User: The target is a DUF4440 domain-containing protein from Bacillales incertae sedis: MNELANHLQTLEEALLTTEVRQSTERLRELLTDDFFEIGSSGRLLYQDWDQTTLQLDPIEAKLCEFTLHPLTEGHVLVTYHLVQPVLNRETRRSSIWIFVDGRWKMRFHQGTVVPPEAT

The starting antibody Fv is: VH: QVQLQQSGPRLVRPSQTLSLTCAISGDSIKKKPREWSWIRQSPSRGLEWLGRTLVREGVYNYYAVSVKSRITVNPDTSRNQFTLQLNSVTPEDTALYYCARETSFLFDDYFLDYWGQGTLVTVSS VL: QSALTQPASVSGSPGQSITISCTGTSSDPGVGISVSWYQQHPDKAPKVLLYDFTERPSGVSSRFSGSKSGNTASLTISGLQAEDQADYHCSSDAPGLIEVFGGGTKLTVL

Folding the sequences together gives this model.
Amino acid sequence: MNELANHLQTLEEALLTTEVRQSTERLRELLTDDFFEIGSSGRLLYQDWDQTTLQLDPIEAKLCEFTLHPLTEGHVLVTYHLVQPVLNRETRRSSIWIFVDGRWKMRFHQGTVVPPEAT
Amino acid sequence: QVQLQQSGPRLVRPSQTLSLTCAISGDSIKKKPREWSWIRQSPSRGLEWLGRTLVREGVYNYYAVSVKSRITVNPDTSRNQFTLQLNSVTPEDTALYYCARETSFLFDDYFLDYWGQGTLVTVSS
Amino acid sequence: QSALTQPASVSGSPGQSITISCTGTSSDPGVGISVSWYQQHPDKAPKVLLYDFTERPSGVSSRFSGSKSGNTASLTISGLQAEDQADYHCSSDAPGLIEVFGGGTKLTVL
């Protein structure tokens, strides 16, 4: 079992919690200053560091098939399948984590919708 | 805190260009990568999103299909404001016009969090 | 034209729960990837109630909740109060990296 993969999965899961999502301090420990996301809609999304009205409820989701792909020293790609039962939504997610200032921080995140089965 | 102050003429004649300005205070159109939108409202159409601008290394604009051929949204980073230009207006462009800021967060979160006061523009001869 | 269909009006009595629907008119992307709900009182700008279907910004009452089922997003207001009488608008992303609003719903509290 890859110790770094388990660690980064724990950090990804932390970003789904209310405790982290509503705390600028916790987000700055986990995201780089220039972090951005390509959302599942294709939009460029940035973290609003000045907003204090973030949602308090956790994101109800399960991370499946979490896989670490090394790039170079201090730089990794992670991929996983995110299942959100409440929204009946599944996405493939990818994140680039970099080791900076003595910790791993997310530099980039992207979601891609998994189309639902036709019935 | 963040405030969006609109200005511009309230009466525009058909075939002319409607031009509105949204001045930003408490935030920066250049300093932070945010999206800035124009929306209008009329009894017959309800709220209608018109377009937005994003300022990064360049300017990225997105426009509603219904107005795409006539609309321009221009950021002015030196004055911390952005403008709406809508060409060749008709009486159907009569509406209450709003500017708004769009904020975003991790995991597909975004919404319009600050709105201007609204400017009623009448298009008639 | 709006790509999102909302009922033109709904009504309820104080203490009841009501639901406002927002249905996509296209099979792709349907209701969209992310739906937001806005409340608008007379002569005021809209104010966000929910985003990403169910998420509530700080300061919005827990009486407002959202859900998604198929091509329909729903806003539910529980424990209806006189102050809830307003217009309600849904919005979603649409093809071409643009946004669309629903036609709006007038809520009357009886």

Where do they meet?

Reply: VH CDR3 rests against the target's Leu15, Leu16 and Phe35, flanked by salt bridges to target Arg43 and Asp48. VL reaches target Ser40, Leu87 and Arg89. Numbering runs sequentially along each chain. Every structure and binding outcome here is computed rather than measured.

User: Is VH R34Y+F107N a stronger or weaker binder than the start?

Reply: Weaker, by prediction. VH Asn107 keeps the backbone hydrogen bond to target Glu37 but loses the ring's packing against Leu15, Leu16, Ile59 and His109. VH Tyr34 trades salt bridges with target Asp48 and Asp50 for a hydrogen bond to Asp48. Either loss could matter. The start remains the parent sequence, the one that receives further mutations.

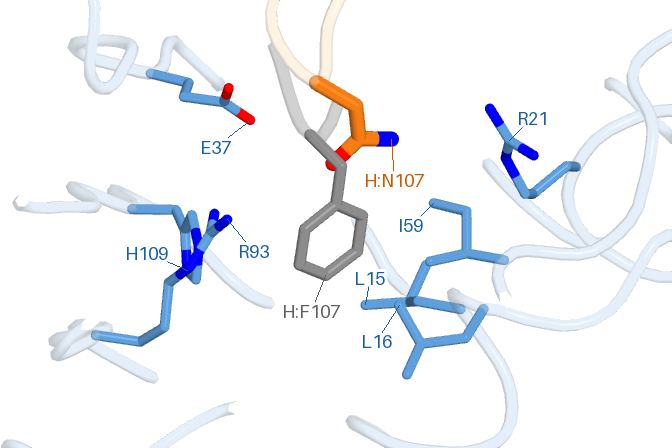
VH F107N near target Leu15, Leu16, Ile59 and His109, with the old side chain gray, the new one orange and target residues blue. These views use one predicted model apiece and draw its polar contacts as dashes; the text counts only contacts that most of the models share.

User: Does VH R34N+R56W leave binding intact?

Reply: Yes, predicted binding is essentially untouched. VH Asn34 gives up the salt bridges, while VH Trp56 leaves target Tyr46 to lie against Phe36 and Leu44. The new packing may offset the lost charge pairing. Neither mutation is kept.

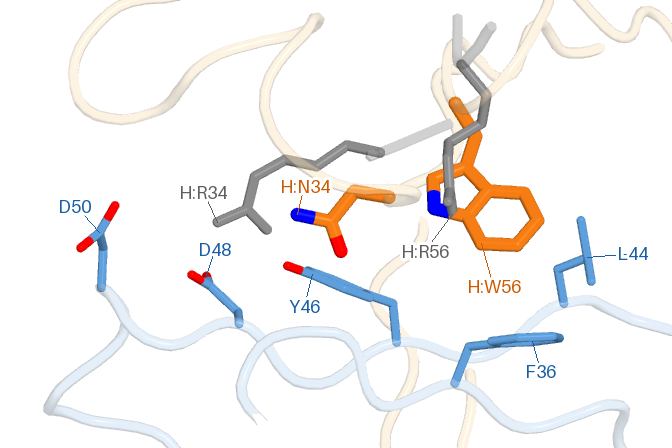
VH R34N+R56W with target Phe36, Leu44, Tyr46, Asp48 and Asp50.

User: Does VH R34K+F105L retain, exceed or fall short of the parent sequence's binding?

Reply: It falls short in the prediction and is dropped. VH Lys34 pairs with target Asp48 but misses Asp50. VH Leu105 holds target Leu54 but loses Asp48 and Gln51. Shorter reach at either position may be responsible.

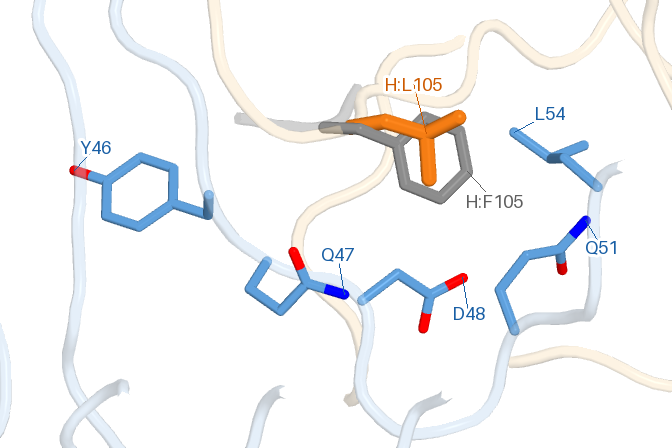
VH F105L with target Asp48, Gln51 and Leu54.

User: Is VH D108S stronger or weaker?

Reply: Stronger, as modelled. VH Asp108 hydrogen-bonds to target Ser40 and pairs with Arg93, but sits near the negative Glu37. Serine surrenders those contacts and only grazes target Arg21 and Leu45, so relief of repulsion plausibly outweighs the lost bonds. This design becomes the parent sequence.

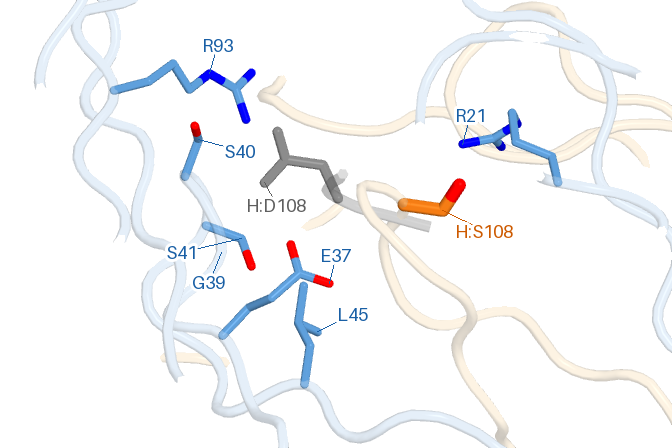
VH D108S with target Arg21, Glu37, Ser40, Leu45 and Arg93.

User: Does VH L106R+Y110K leave binding intact?

Reply: No, it impairs predicted binding and is set aside. VH Leu106 nestles against target Leu15, Leu31 and Phe35, whereas arginine shifts to Arg21, Leu27 and Leu54, probably because the greasy patch suits a charge poorly. VH Lys110 still lies against target Arg43 and Leu45 but lacks tyrosine's hydrogen bond to the Leu44 backbone, which may also contribute.

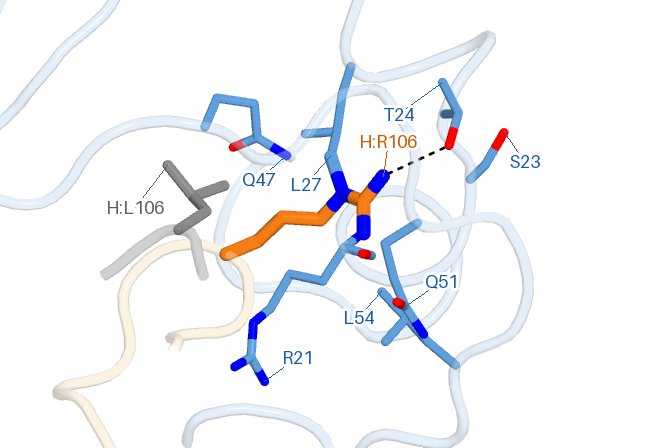
VH L106R with target Arg21, Leu27 and Leu54.

User: How does VH P33A+S108V compare with the parent sequence?

Reply: Its computed binding exceeds it. The direct contacts don't explain why: VH Ala33 meets target Tyr46 and Asp48 as proline does, and VH Val108 is as peripheral as serine. Nearby, VH Lys31 gains a salt bridge to target Asp48 and VH Asp109 bonds to the target's Ser41 backbone, so the loops may settle differently. Both mutations carry forward.

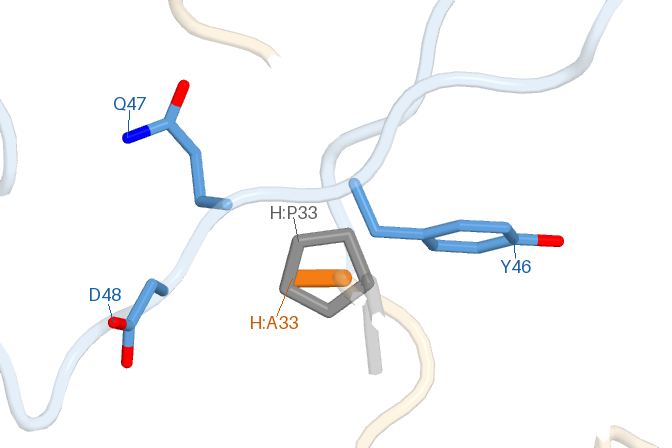
VH P33A with target Tyr46, Gln47 and Asp48.

User: Is VH K31H + VL Y51L stronger or weaker?

Reply: Neither, it is predicted to be about on par. VH His31 loses lysine's salt bridges to target Asp48 and Asp50, and VL framework position 51 only skims the target with either residue. New salt bridges, from VL Glu55 to target Arg21 and VL Arg56 to target Asp57, may compensate. The parent sequence stays.

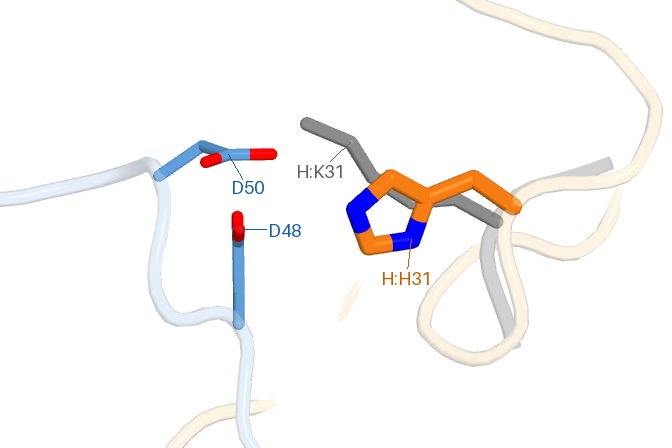
VH K31H with target Asp48 and Asp50.

User: Does VH F107Q + VL D52W leave binding intact?

Reply: No, modelled binding suffers, and neither is kept. VH Gln107, like asparagine, preserves the backbone bond to target Glu37 but loses the hydrophobic packing. VL Trp52, in CDR2, also forfeits aspartate's salt bridge to target Arg89, so the cost cannot be assigned to one mutation.

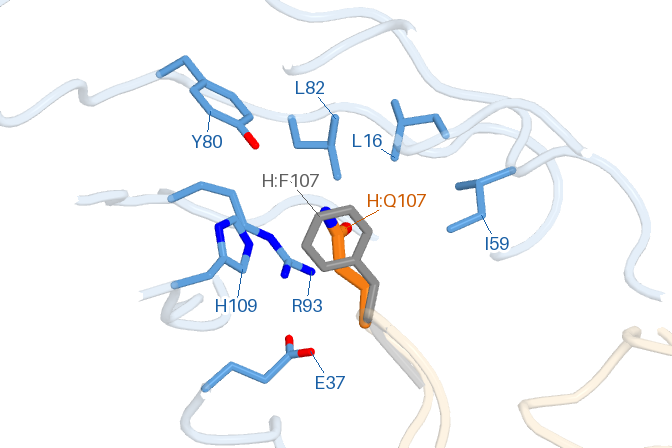
VH F107Q with target Leu16, Glu37, Ile59 and His109.

User: Does VH D109Y + VL R56H match, exceed or fall short of the parent sequence?

Reply: It is predicted to fall short and is dropped. VH Tyr109 adds packing against target Ser41, Arg43 and Leu45 but loses aspartate's bond to the Ser41 backbone. VL position 56 stays marginal, near target Gln55 and Asp57. Contacts elsewhere both come and go, leaving no clear cause.

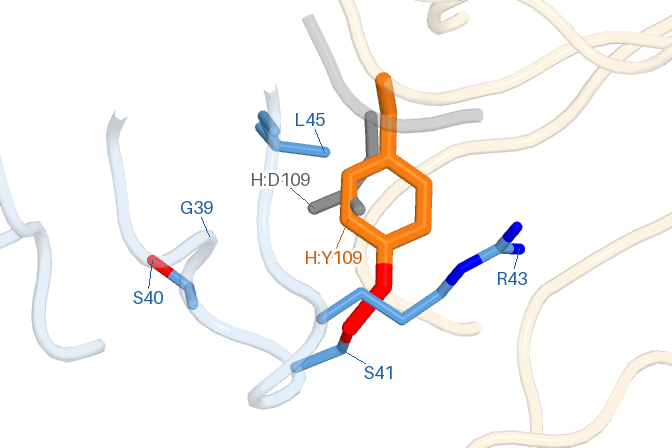
VH D109Y with target Ser41, Arg43 and Leu45.

User: Is VL L97N stronger or weaker?

Reply: Neither, the prediction puts it about level. In CDR3, VL Leu97 rests on target Gly42, while asparagine just brushes Arg43. VL Asp93 gains a salt bridge to that arginine, perhaps balancing the loss. Leucine stays.

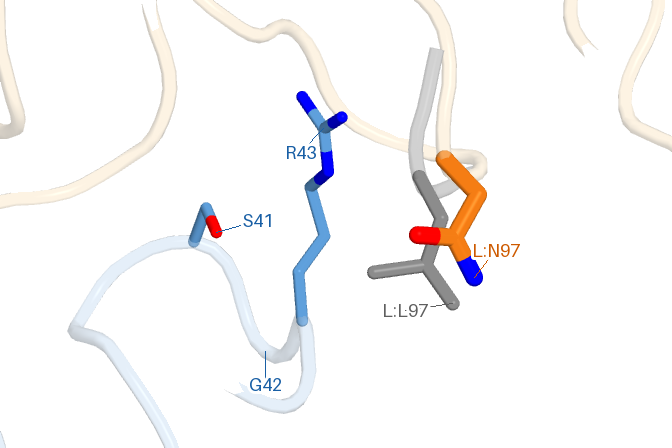
VL L97N with target Ser41, Gly42 and Arg43.

User: Does VL Y51A+R56S leave binding intact?

Reply: Yes, computed binding is essentially unchanged. Both original residues only skirt the target loop from Gln55 to Asp57. VL Ala51 has no steady contact and VL Ser56 remains at the fringe, so there seems little to lose. Neither carries forward.

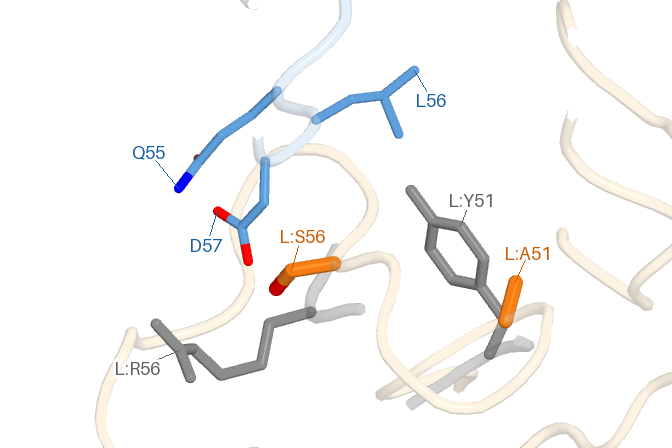
VL Y51A+R56S with target Gln55, Leu56 and Asp57.

User: How does VH F105K + VL E55F compare with the parent sequence?

Reply: It exceeds it in predicted binding. VH Lys105 exchanges packing against target Leu54 and Leu56 for a salt bridge to Asp48 and a hydrogen bond to the Thr53 backbone. In CDR2, VL Phe55 removes a negative charge near target Asp57 and lies against Gln55 and Ile59. Both plausibly suit this acidic loop, though their effects aren't separated. This design becomes the parent sequence.

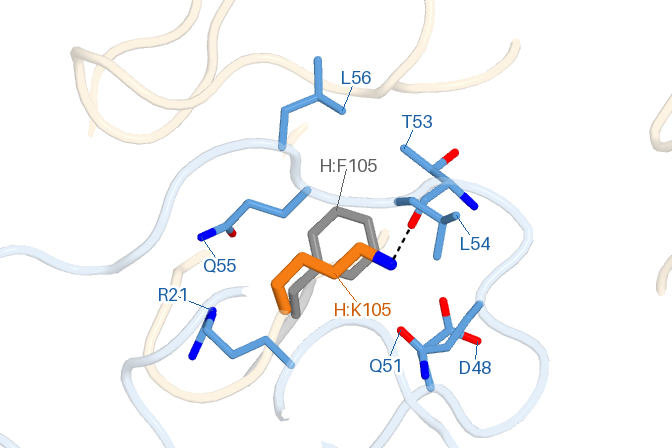
VH F105K with target Asp48, Thr53, Leu54 and Leu56.

User: Is VH R56K stronger or weaker?

Reply: Neither, it is expected to bind about equally. This CDR2 lysine preserves the charge and the contact with target Tyr46, and adds Leu44 without evident benefit. Arginine stays.

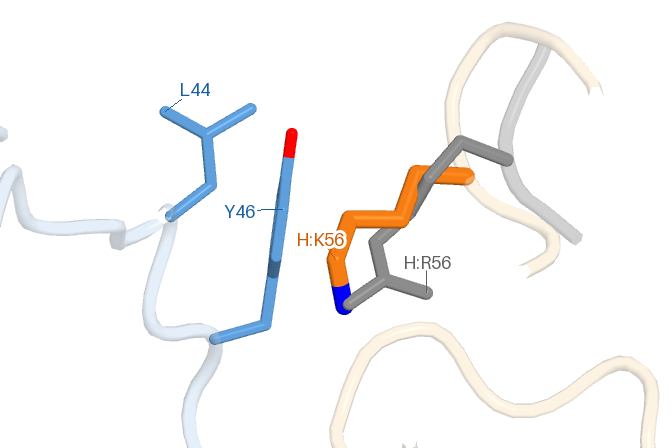
VH R56K with target Leu44 and Tyr46.

User: Does VH L112F leave binding intact?

Reply: Yes, essentially untouched in the model. Neither residue at this CDR3 position steadily contacts the target, which likely explains the tolerance. The mutation isn't kept.

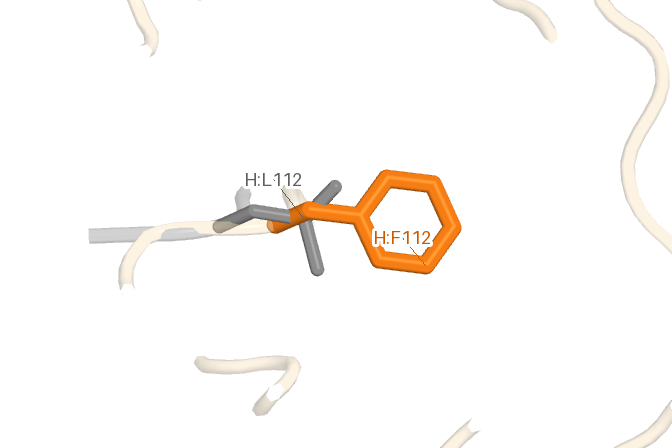
VH L112F, with no target residue close enough to be drawn.

User: Which design is best overall?

Reply: The one with VH P33A+F105K+D108V and VL E55F, predicted to bind far better than the start: VH: QVQLQQSGPRLVRPSQTLSLTCAISGDSIKKKAREWSWIRQSPSRGLEWLGRTLVREGVYNYYAVSVKSRITVNPDTSRNQFTLQLNSVTPEDTALYYCARETSKLFVDYFLDYWGQGTLVTVSS VL: QSALTQPASVSGSPGQSITISCTGTSSDPGVGISVSWYQQHPDKAPKVLLYDFTFRPSGVSSRFSGSKSGNTASLTISGLQAEDQADYHCSSDAPGLIEVFGGGTKLTVL

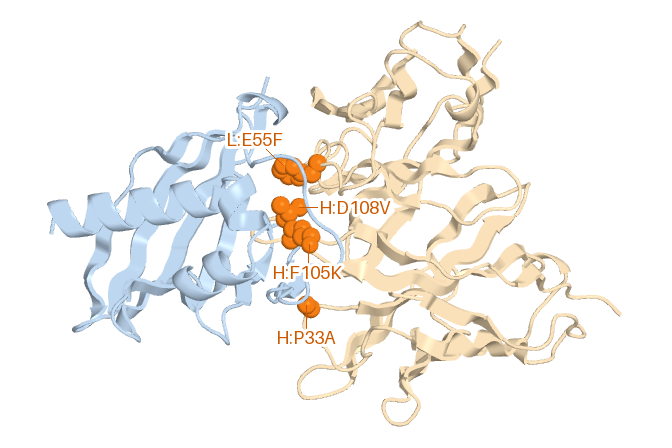
The final complex, with the target pale blue, the binder pale orange and side chains that differ from the start as orange spheres.

User: What does this target want from a binder?

Reply: The predictions favor a hydrophobic centre, with VH Leu106 and Phe107 covering the patch around target Leu15. Matched charges surround it: VH Lys31, Arg34 and Lys105 face the target's Asp48 and Asp50 region, VH Glu35, VH Glu102 and VL Glu99 pair with target Arg43, and VL Asp52 pairs with target Arg89. VH Asp109 and Tyr110 hydrogen-bond to the target backbone, and VL Phe55 adds aromatic packing.

The clearest preference is for a small, uncharged residue over aspartate at VH 108, near target Glu37. Paired mutations suggest, less firmly, avoiding polar or charged side chains at VH 106 and 107, a bulky ring at VH 109 and an acid at VL 55.